Editing a minibinder against a Brassicaceae S-protein homolog

The site on this S-protein homolog from the Brassicaceae posed a problem of mixed chemistry. A strand edge offered backbone hydrogen bonds, aromatic and aliphatic side chains lay among charged ones, and a greasy helix stood alongside. A 68-residue binder had to cover the nonpolar surfaces without leaving polar groups buried and unpaired.

The target sequence was: MKRLTIFALIILGLCVGDTFGHKNVLMVVNKLNSRVRVHCHSRNDDFKVQILYPHDPPLLWRFGDTFIVGTKINCEFKYGYEWMHSVSFVAYRTSWSDSNQPTNNATWIVEKLGLFLSYNYRTPEFRYRWV

The starting binder was: GKPIEQIRYTREQYDRMIAEYLRAARRGSPELESRLRKMSPDELIDAYVALFWYELNGGDAAAALAAQ

In silico complex, binder last:
């Protein structure tokens, strides 16, 4: 409850202006006790392989609406010996955008069970099990 | 411009962003609103990221604000 109130105050403050342009965010948080290999791409861009160690600050990309109109971001996350555990998935899609938000944030949380998504700071929801 | 920007914060940078955001928020509504209105879009995104990650790691932003 109090967390939602704080986020609502921040979001309402951001909506004072008349613009609906977004600064969108894809964020990855590693909650494993081992490193995770993150590789994301969009139609025209390779975000390059990133290694995110335990307790590292979140991995983050920022991008504007004009970049991803009609676009999605696909990711492959891996961990474990010889990268034996993996998930390939859509990490961001323009149809998820909320025009009433000044920013849209997709946060993927990496845990032993699999991947959880917190979209625009909502309660994380389990989305994918490791394969 | 640059369509996609990747950011890798050091631990120290991240901790500094959290401390600065909490300090600004502690002062209450009129001053907080004034500070938010003066922030660039990039600064606002950094504040969201810092606050969200703080709470995901067991922090309680509401309690921290009340304690200040």

All structures, gains and losses described here were computed, and none was measured. Every edit was made in the binder, and each mutant was compared with the parent, meaning the best design up to that point.

The first mutant changed glutamate 5 to asparagine and arginine 8 to valine, and was predicted to bind worse. Binder Glu5 had shared backbone hydrogen bonding and a salt bridge with target Arg62, while binder Arg8 had engaged target Gln50, Asp56 and Leu59. The mutant could not be placed reliably. Removing both charges may have loosened this stretch, so the edits were dropped.

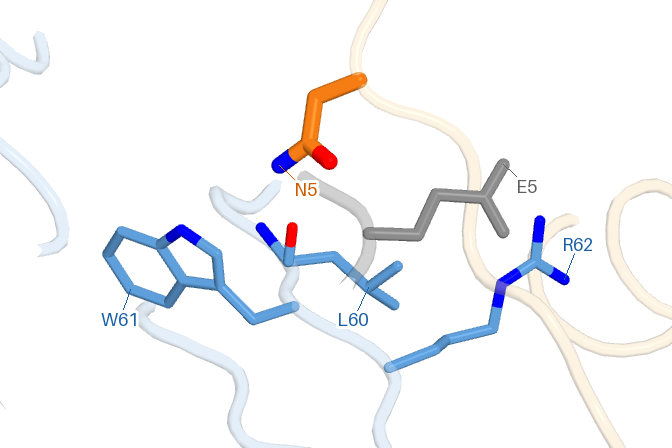
Glutamate 5 to asparagine, overlaid on the parent's pose near target Leu60, Trp61 and Arg62, with the old side chain gray, the new one orange and target residues blue. Only one of the repeated predictions is pictured each time, with dashes for its possible hydrogen bonds; the description keeps to bonds found in a majority of the models.

Aspartate 46 to asparagine, together with leucine 56 to phenylalanine, was predicted to be harmful. Binder Asp46 had formed another salt bridge with target Arg62, and binder Leu56 had rested against target Ile109. No trustworthy complex emerged. Either the lost charge or the bulkier ring could have been responsible.

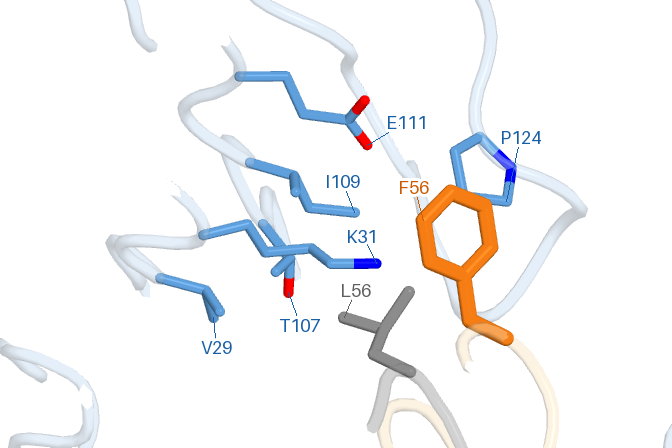
Leucine 56 to phenylalanine, with target Val29, Lys31, Thr107 and Ile109.

For tyrosine 14 to lysine with leucine 36 to valine, the predicted effect was negative. Binder Tyr14 had lain against target Pro57 and Pro58, whereas binder Leu36 only grazed target Ile10. Aromatic rings suit proline surfaces, and lysine was probably a poor substitute, but the mutant's placement was too uncertain to tell.

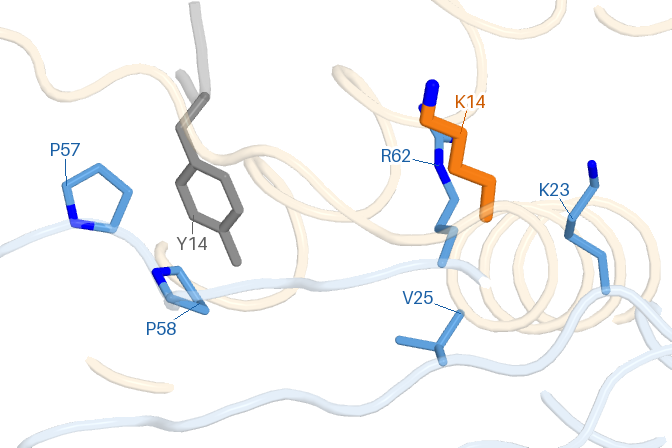
Tyrosine 14 to lysine, overlaid on the parent's pose near target Pro57 and Pro58.

With leucine 36 to isoleucine and glutamate 55 to lysine, the design was predicted to bind far better. Binder Ile36 now nestled against Leu9 and Ile10 of the target helix. Binder Lys55 gave up the salt bridge that glutamate had made with target Arg3 and found no lasting partner. Elsewhere, binder Ala25 and Leu32 reached target Ile6 and binder Leu44 met target Gly13, although binder Phe52 left target Met27. Broader nonpolar contact with the helix plausibly explained the gain, but neither edit was tested alone. This mutant became the parent.

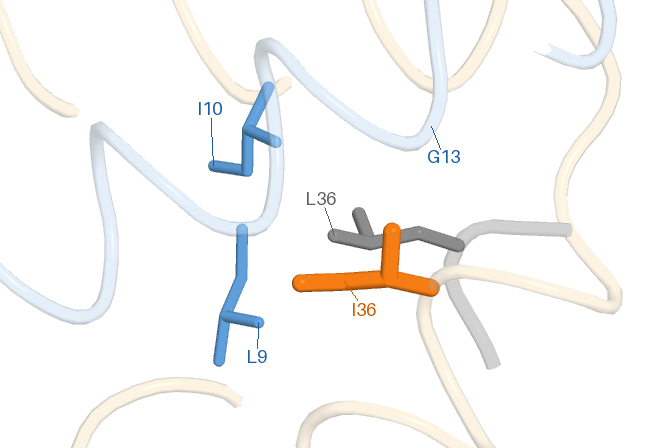
Leucine 36 to isoleucine, with target Leu9, Ile10 and Gly13.

Glutamine 6 to methionine was predicted to weaken binding greatly. Binder Gln6 had hydrogen-bonded to target Gln50 and Trp61, bonds that methionine's nonpolar side chain would struggle to replace. With no dependable model of the mutant, that explanation remained tentative.

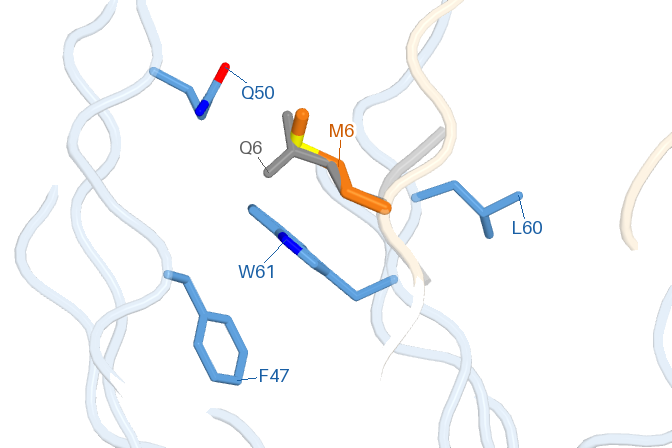
Glutamine 6 to methionine, with target Phe47, Gln50 and Trp61.

Changing glutamate 5 to phenylalanine and leucine 32 to valine had a strongly negative predicted effect. The first edit removed the charge paired with target Arg62, and the second shortened a side chain that had reached target Ile6 and Leu9. The binding mode was left unresolved, as was each edit's share of the loss.

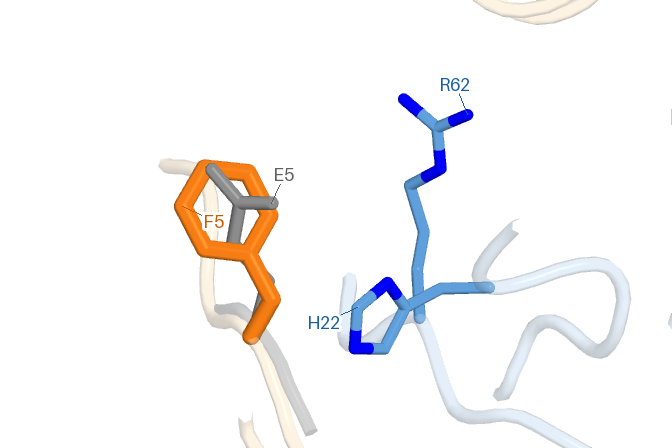
Glutamate 5 to phenylalanine, with target His22 and Arg62.

Alanine 25 to phenylalanine was predicted to be very harmful. Binder Ala25 had sat against target Ile6, and a spot within reach of a methyl group may have had no room for a ring. The mutant gave no reliable arrangement in which to check this.

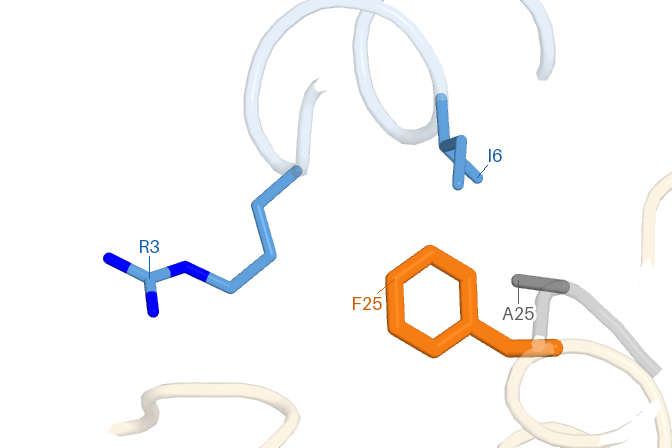
Alanine 25 to phenylalanine, with target Arg3 and Ile6.

A mutant carrying isoleucine 45 to leucine was predicted to bind much worse. Binder Ile45 had fitted among target Leu14, Lys23 and Arg62, and the mutant's position on the target was uncertain. Because the two side chains are isomers, the result suggested that branching mattered here as well as greasiness.

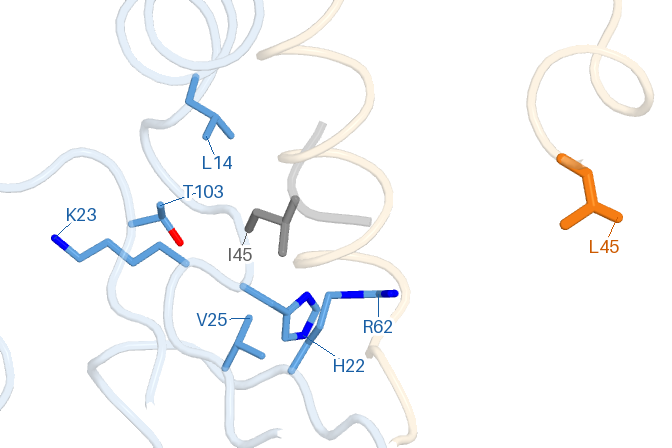
Isoleucine 45 to leucine, overlaid on the parent's pose near target Leu14, Lys23, Arg62 and Thr103.

Alanine 25 to valine, paired with arginine 26 to aspartate, was predicted to weaken binding severely, and again no convincing complex formed. Binder Arg26 had made no persistent target contact. Crowding beside target Ile6 would fit both substitutions at position 25, though the charge reversal could also have contributed.

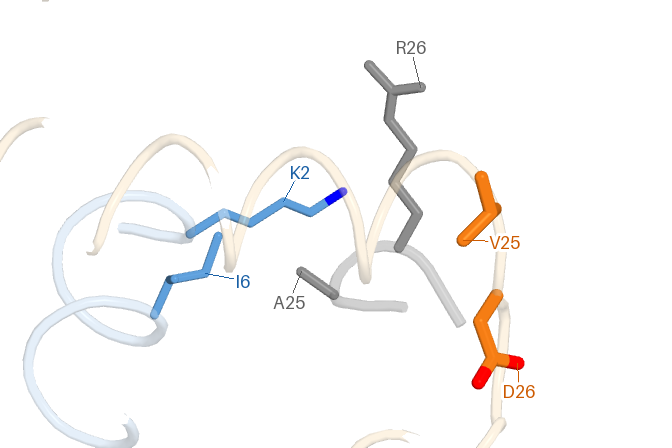
Alanine 25 to valine and arginine 26 to aspartate, overlaid on the parent's pose near target Lys2 and Ile6.

Tyrosine 48 to lysine was predicted to strengthen binding. The tyrosine had touched target Phe7, Ile10, Ile11 and Tyr121; the lysine kept the last two and added target Leu14. The binder settled differently, returning its Phe52 to target Met27, while its Gln6 lost the bond to target Trp61 and its Arg8 parted from target Asp56 and Leu59. Lysine's flexible hydrocarbon stem may have allowed a better overall fit than a rigid ring. This mutant became the parent.

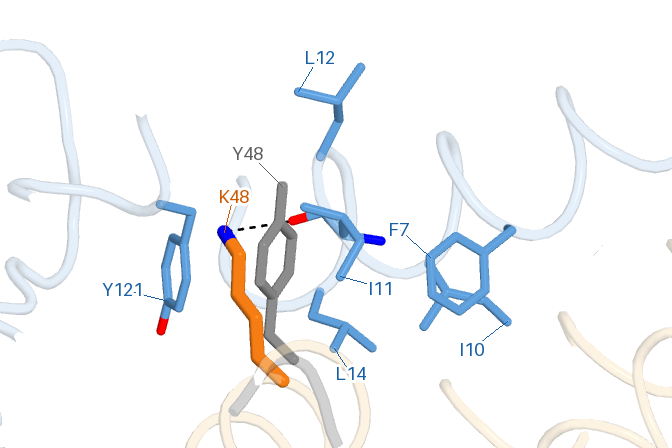
Tyrosine 48 to lysine, with target Phe7, Ile10, Ile11, Leu14 and Tyr121.

On this parent, glutamine 6 to methionine was predicted to be harmless, leaving binding about the same. Methionine lay against target Gln50 and Trp61 without the hydrogen bond to Gln50. Binder Arg8 regained target Asp56 and Leu59 and bonded to the backbone of target Ile51, while binder Trp53 lost target Val29. The edit perhaps cost less now because the bond to target Trp61 was already absent. The parent was retained.

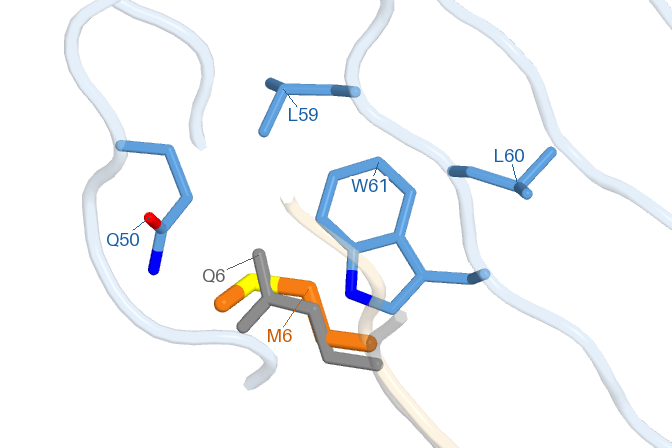
Glutamine 6 to methionine, with target Gln50, Leu59 and Trp61.

The predicted effect of tyrosine 14 to phenylalanine was negative. Without its hydroxyl, the ring kept target Pro58 but lost Pro57. Binder Tyr9 picked up target Leu60, and binder Phe52 slipped off target Met27. Tyrosine's full length apparently helped it span both prolines.

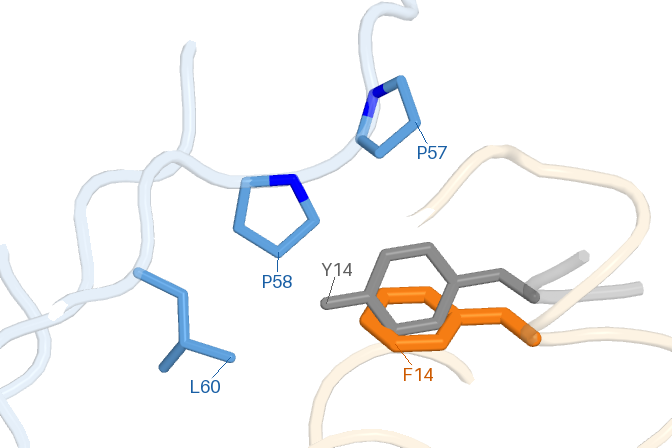
Tyrosine 14 to phenylalanine, with target Pro57, Pro58 and Leu60.

Lysine 48 to leucine with leucine 51 to lysine was predicted to be highly harmful. Binder Lys48 had contacted target Ile11, Leu14 and Tyr121, and binder Leu51 had covered target Phe7 and Ile10. The mutant could not be positioned with confidence. Moving the charge onto that oily patch was a plausible cause, though not an isolated one.

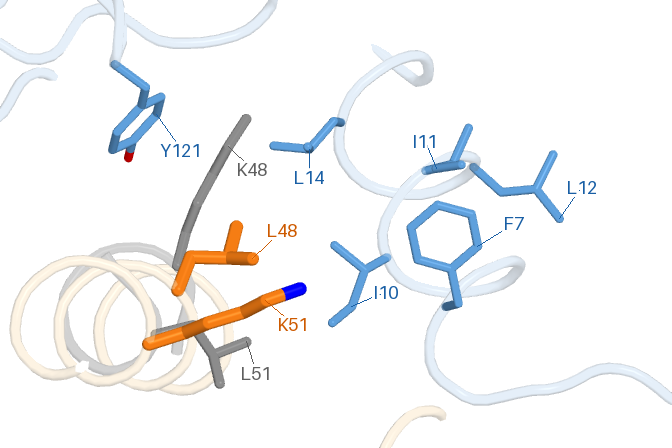
Lysine 48 to leucine and leucine 51 to lysine, with target Phe7, Ile10, Ile11, Leu14 and Tyr121.

After proline 30 to glutamate and lysine 48 to tyrosine, the design was predicted to bind worse. Neither residue at position 30 held on to the target. The restored tyrosine kept lysine's partners and added target Ile10, and the binder moved so that its Arg8 recovered target Asp56 and Leu59. These added contacts did not explain the loss, which nevertheless agreed with the earlier preference for lysine.

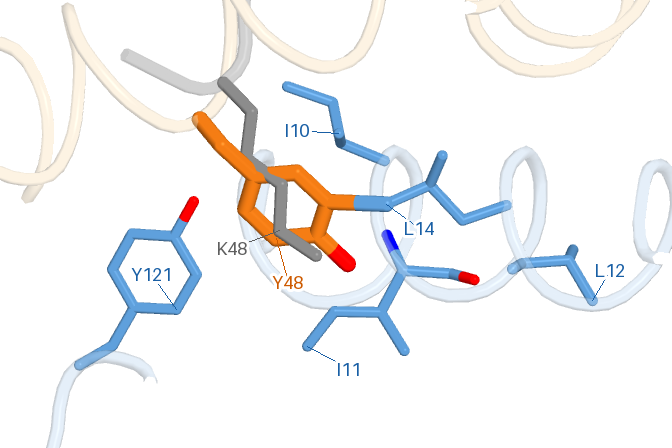
Lysine 48 to tyrosine, with target Ile10, Ile11, Leu14 and Tyr121.

Isoleucine 4 to tyrosine, combined with serine 29 to arginine, was predicted to be helpful. Binder Tyr4 kept target Phe47 and Trp61, and exchanged target Phe63 for Asp45 and Phe67. As the binder repositioned, its Pro3 met target Asp45 and its Gln6 leaned against target Gln50 and Leu59, while its Lys48 left target Leu14. A ring with a polar tip seemed suited to this aromatic cluster with an acidic rim. Position 29 stayed free of stable target contacts, but an indirect contribution could not be excluded. Both edits passed into the new parent.

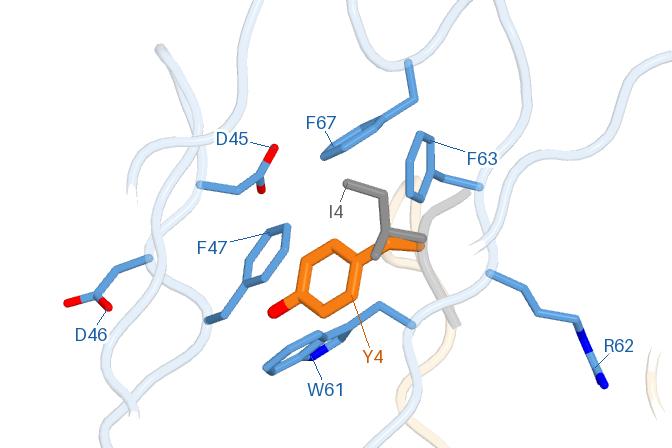
Isoleucine 4 to tyrosine, with target Asp45, Phe47, Trp61, Phe63 and Phe67.

Tryptophan 53 to aspartate with leucine 65 to alanine was predicted to weaken binding sharply. Binder Trp53 had spanned target Val29, Pro57 and Pro58, whereas aspartate reached only Pro58. Binder Ile36 and Leu51 also lost target Leu12 and Leu9, respectively, though binder Tyr9 gained target Pro57. Position 65 had no regular target partner before or after, so trading a broad ring for a small charge was the likelier cause.

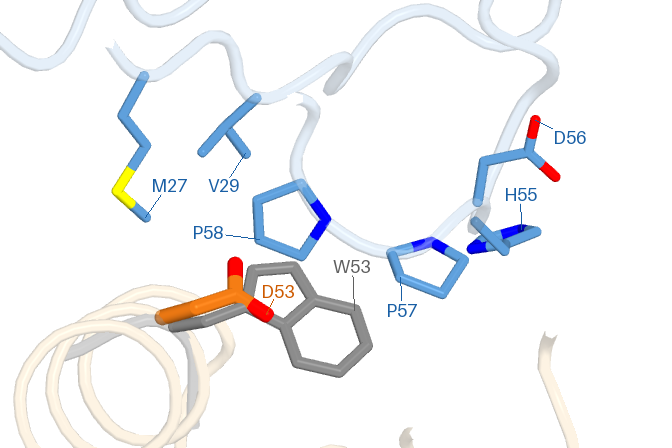
Tryptophan 53 to aspartate, with target Val29, Pro57 and Pro58.

Leucine 56 to valine was predicted to be harmful. The backbone hydrogen bond to target Lys31 survived, as it did not depend on the side chain, but valine was apparently too short to reach target Ile109.

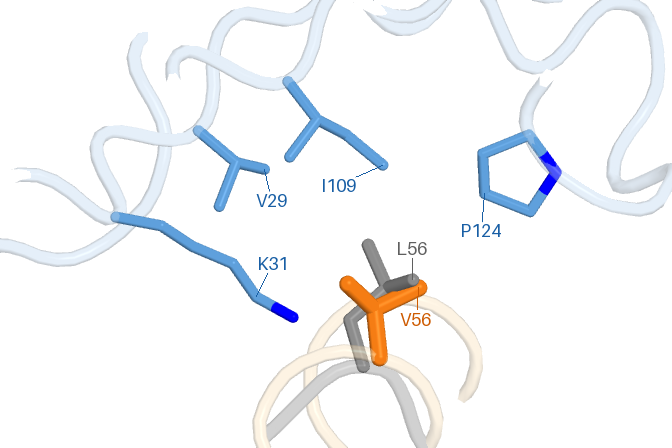
Leucine 56 to valine, with target Val29, Lys31 and Ile109.

The best design overall carried isoleucine 4 to tyrosine, serine 29 to arginine, leucine 36 to isoleucine, tyrosine 48 to lysine and glutamate 55 to lysine. It was predicted to bind far better than the starting binder, with a confidently modelled interface.

Its sequence was: GKPYEQIRYTREQYDRMIAEYLRAARRGRPELESRIRKMSPDELIDAKVALFWYKLNGGDAAAALAAQ

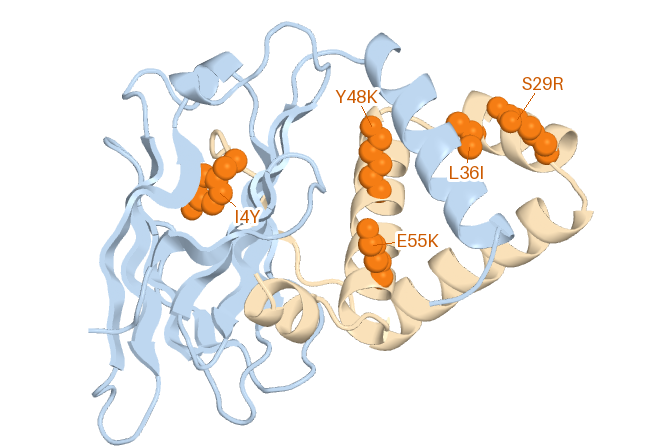
The final complex, with the target pale blue, the binder pale orange and side chains that differ from the start as orange spheres.

The predictions favored a short binder strand paired with target Leu60 and Arg62 through the backbones of binder Ile7 and Glu5. Around it, binder Glu5, Asp42 and Asp46 supplied negative charge to target Arg62, and binder Arg8 answered target Asp56. Favored designs placed large aromatics on the nonpolar patches: binder Tyr4 by target Phe47 and Trp61, binder Tyr14 and Trp53 over the two prolines, and binder Phe52 by target Tyr121. Along the target helix they used aliphatic side chains at binder positions 36 and 51, and lysine at 48, which in the final model hydrogen-bonded to the backbone of target Gly13.

The predictions disfavored enlarging binder Ala25, reshaping Ile45, shortening Leu56 or removing the hydroxyl of Tyr14, while methionine at binder position 6 was tolerated in only one of two parents. With less certainty, since the edits came in pairs, they also argued against removing the binder's charges at 5, 8 and 46 or introducing charges at 14, 51 and 53.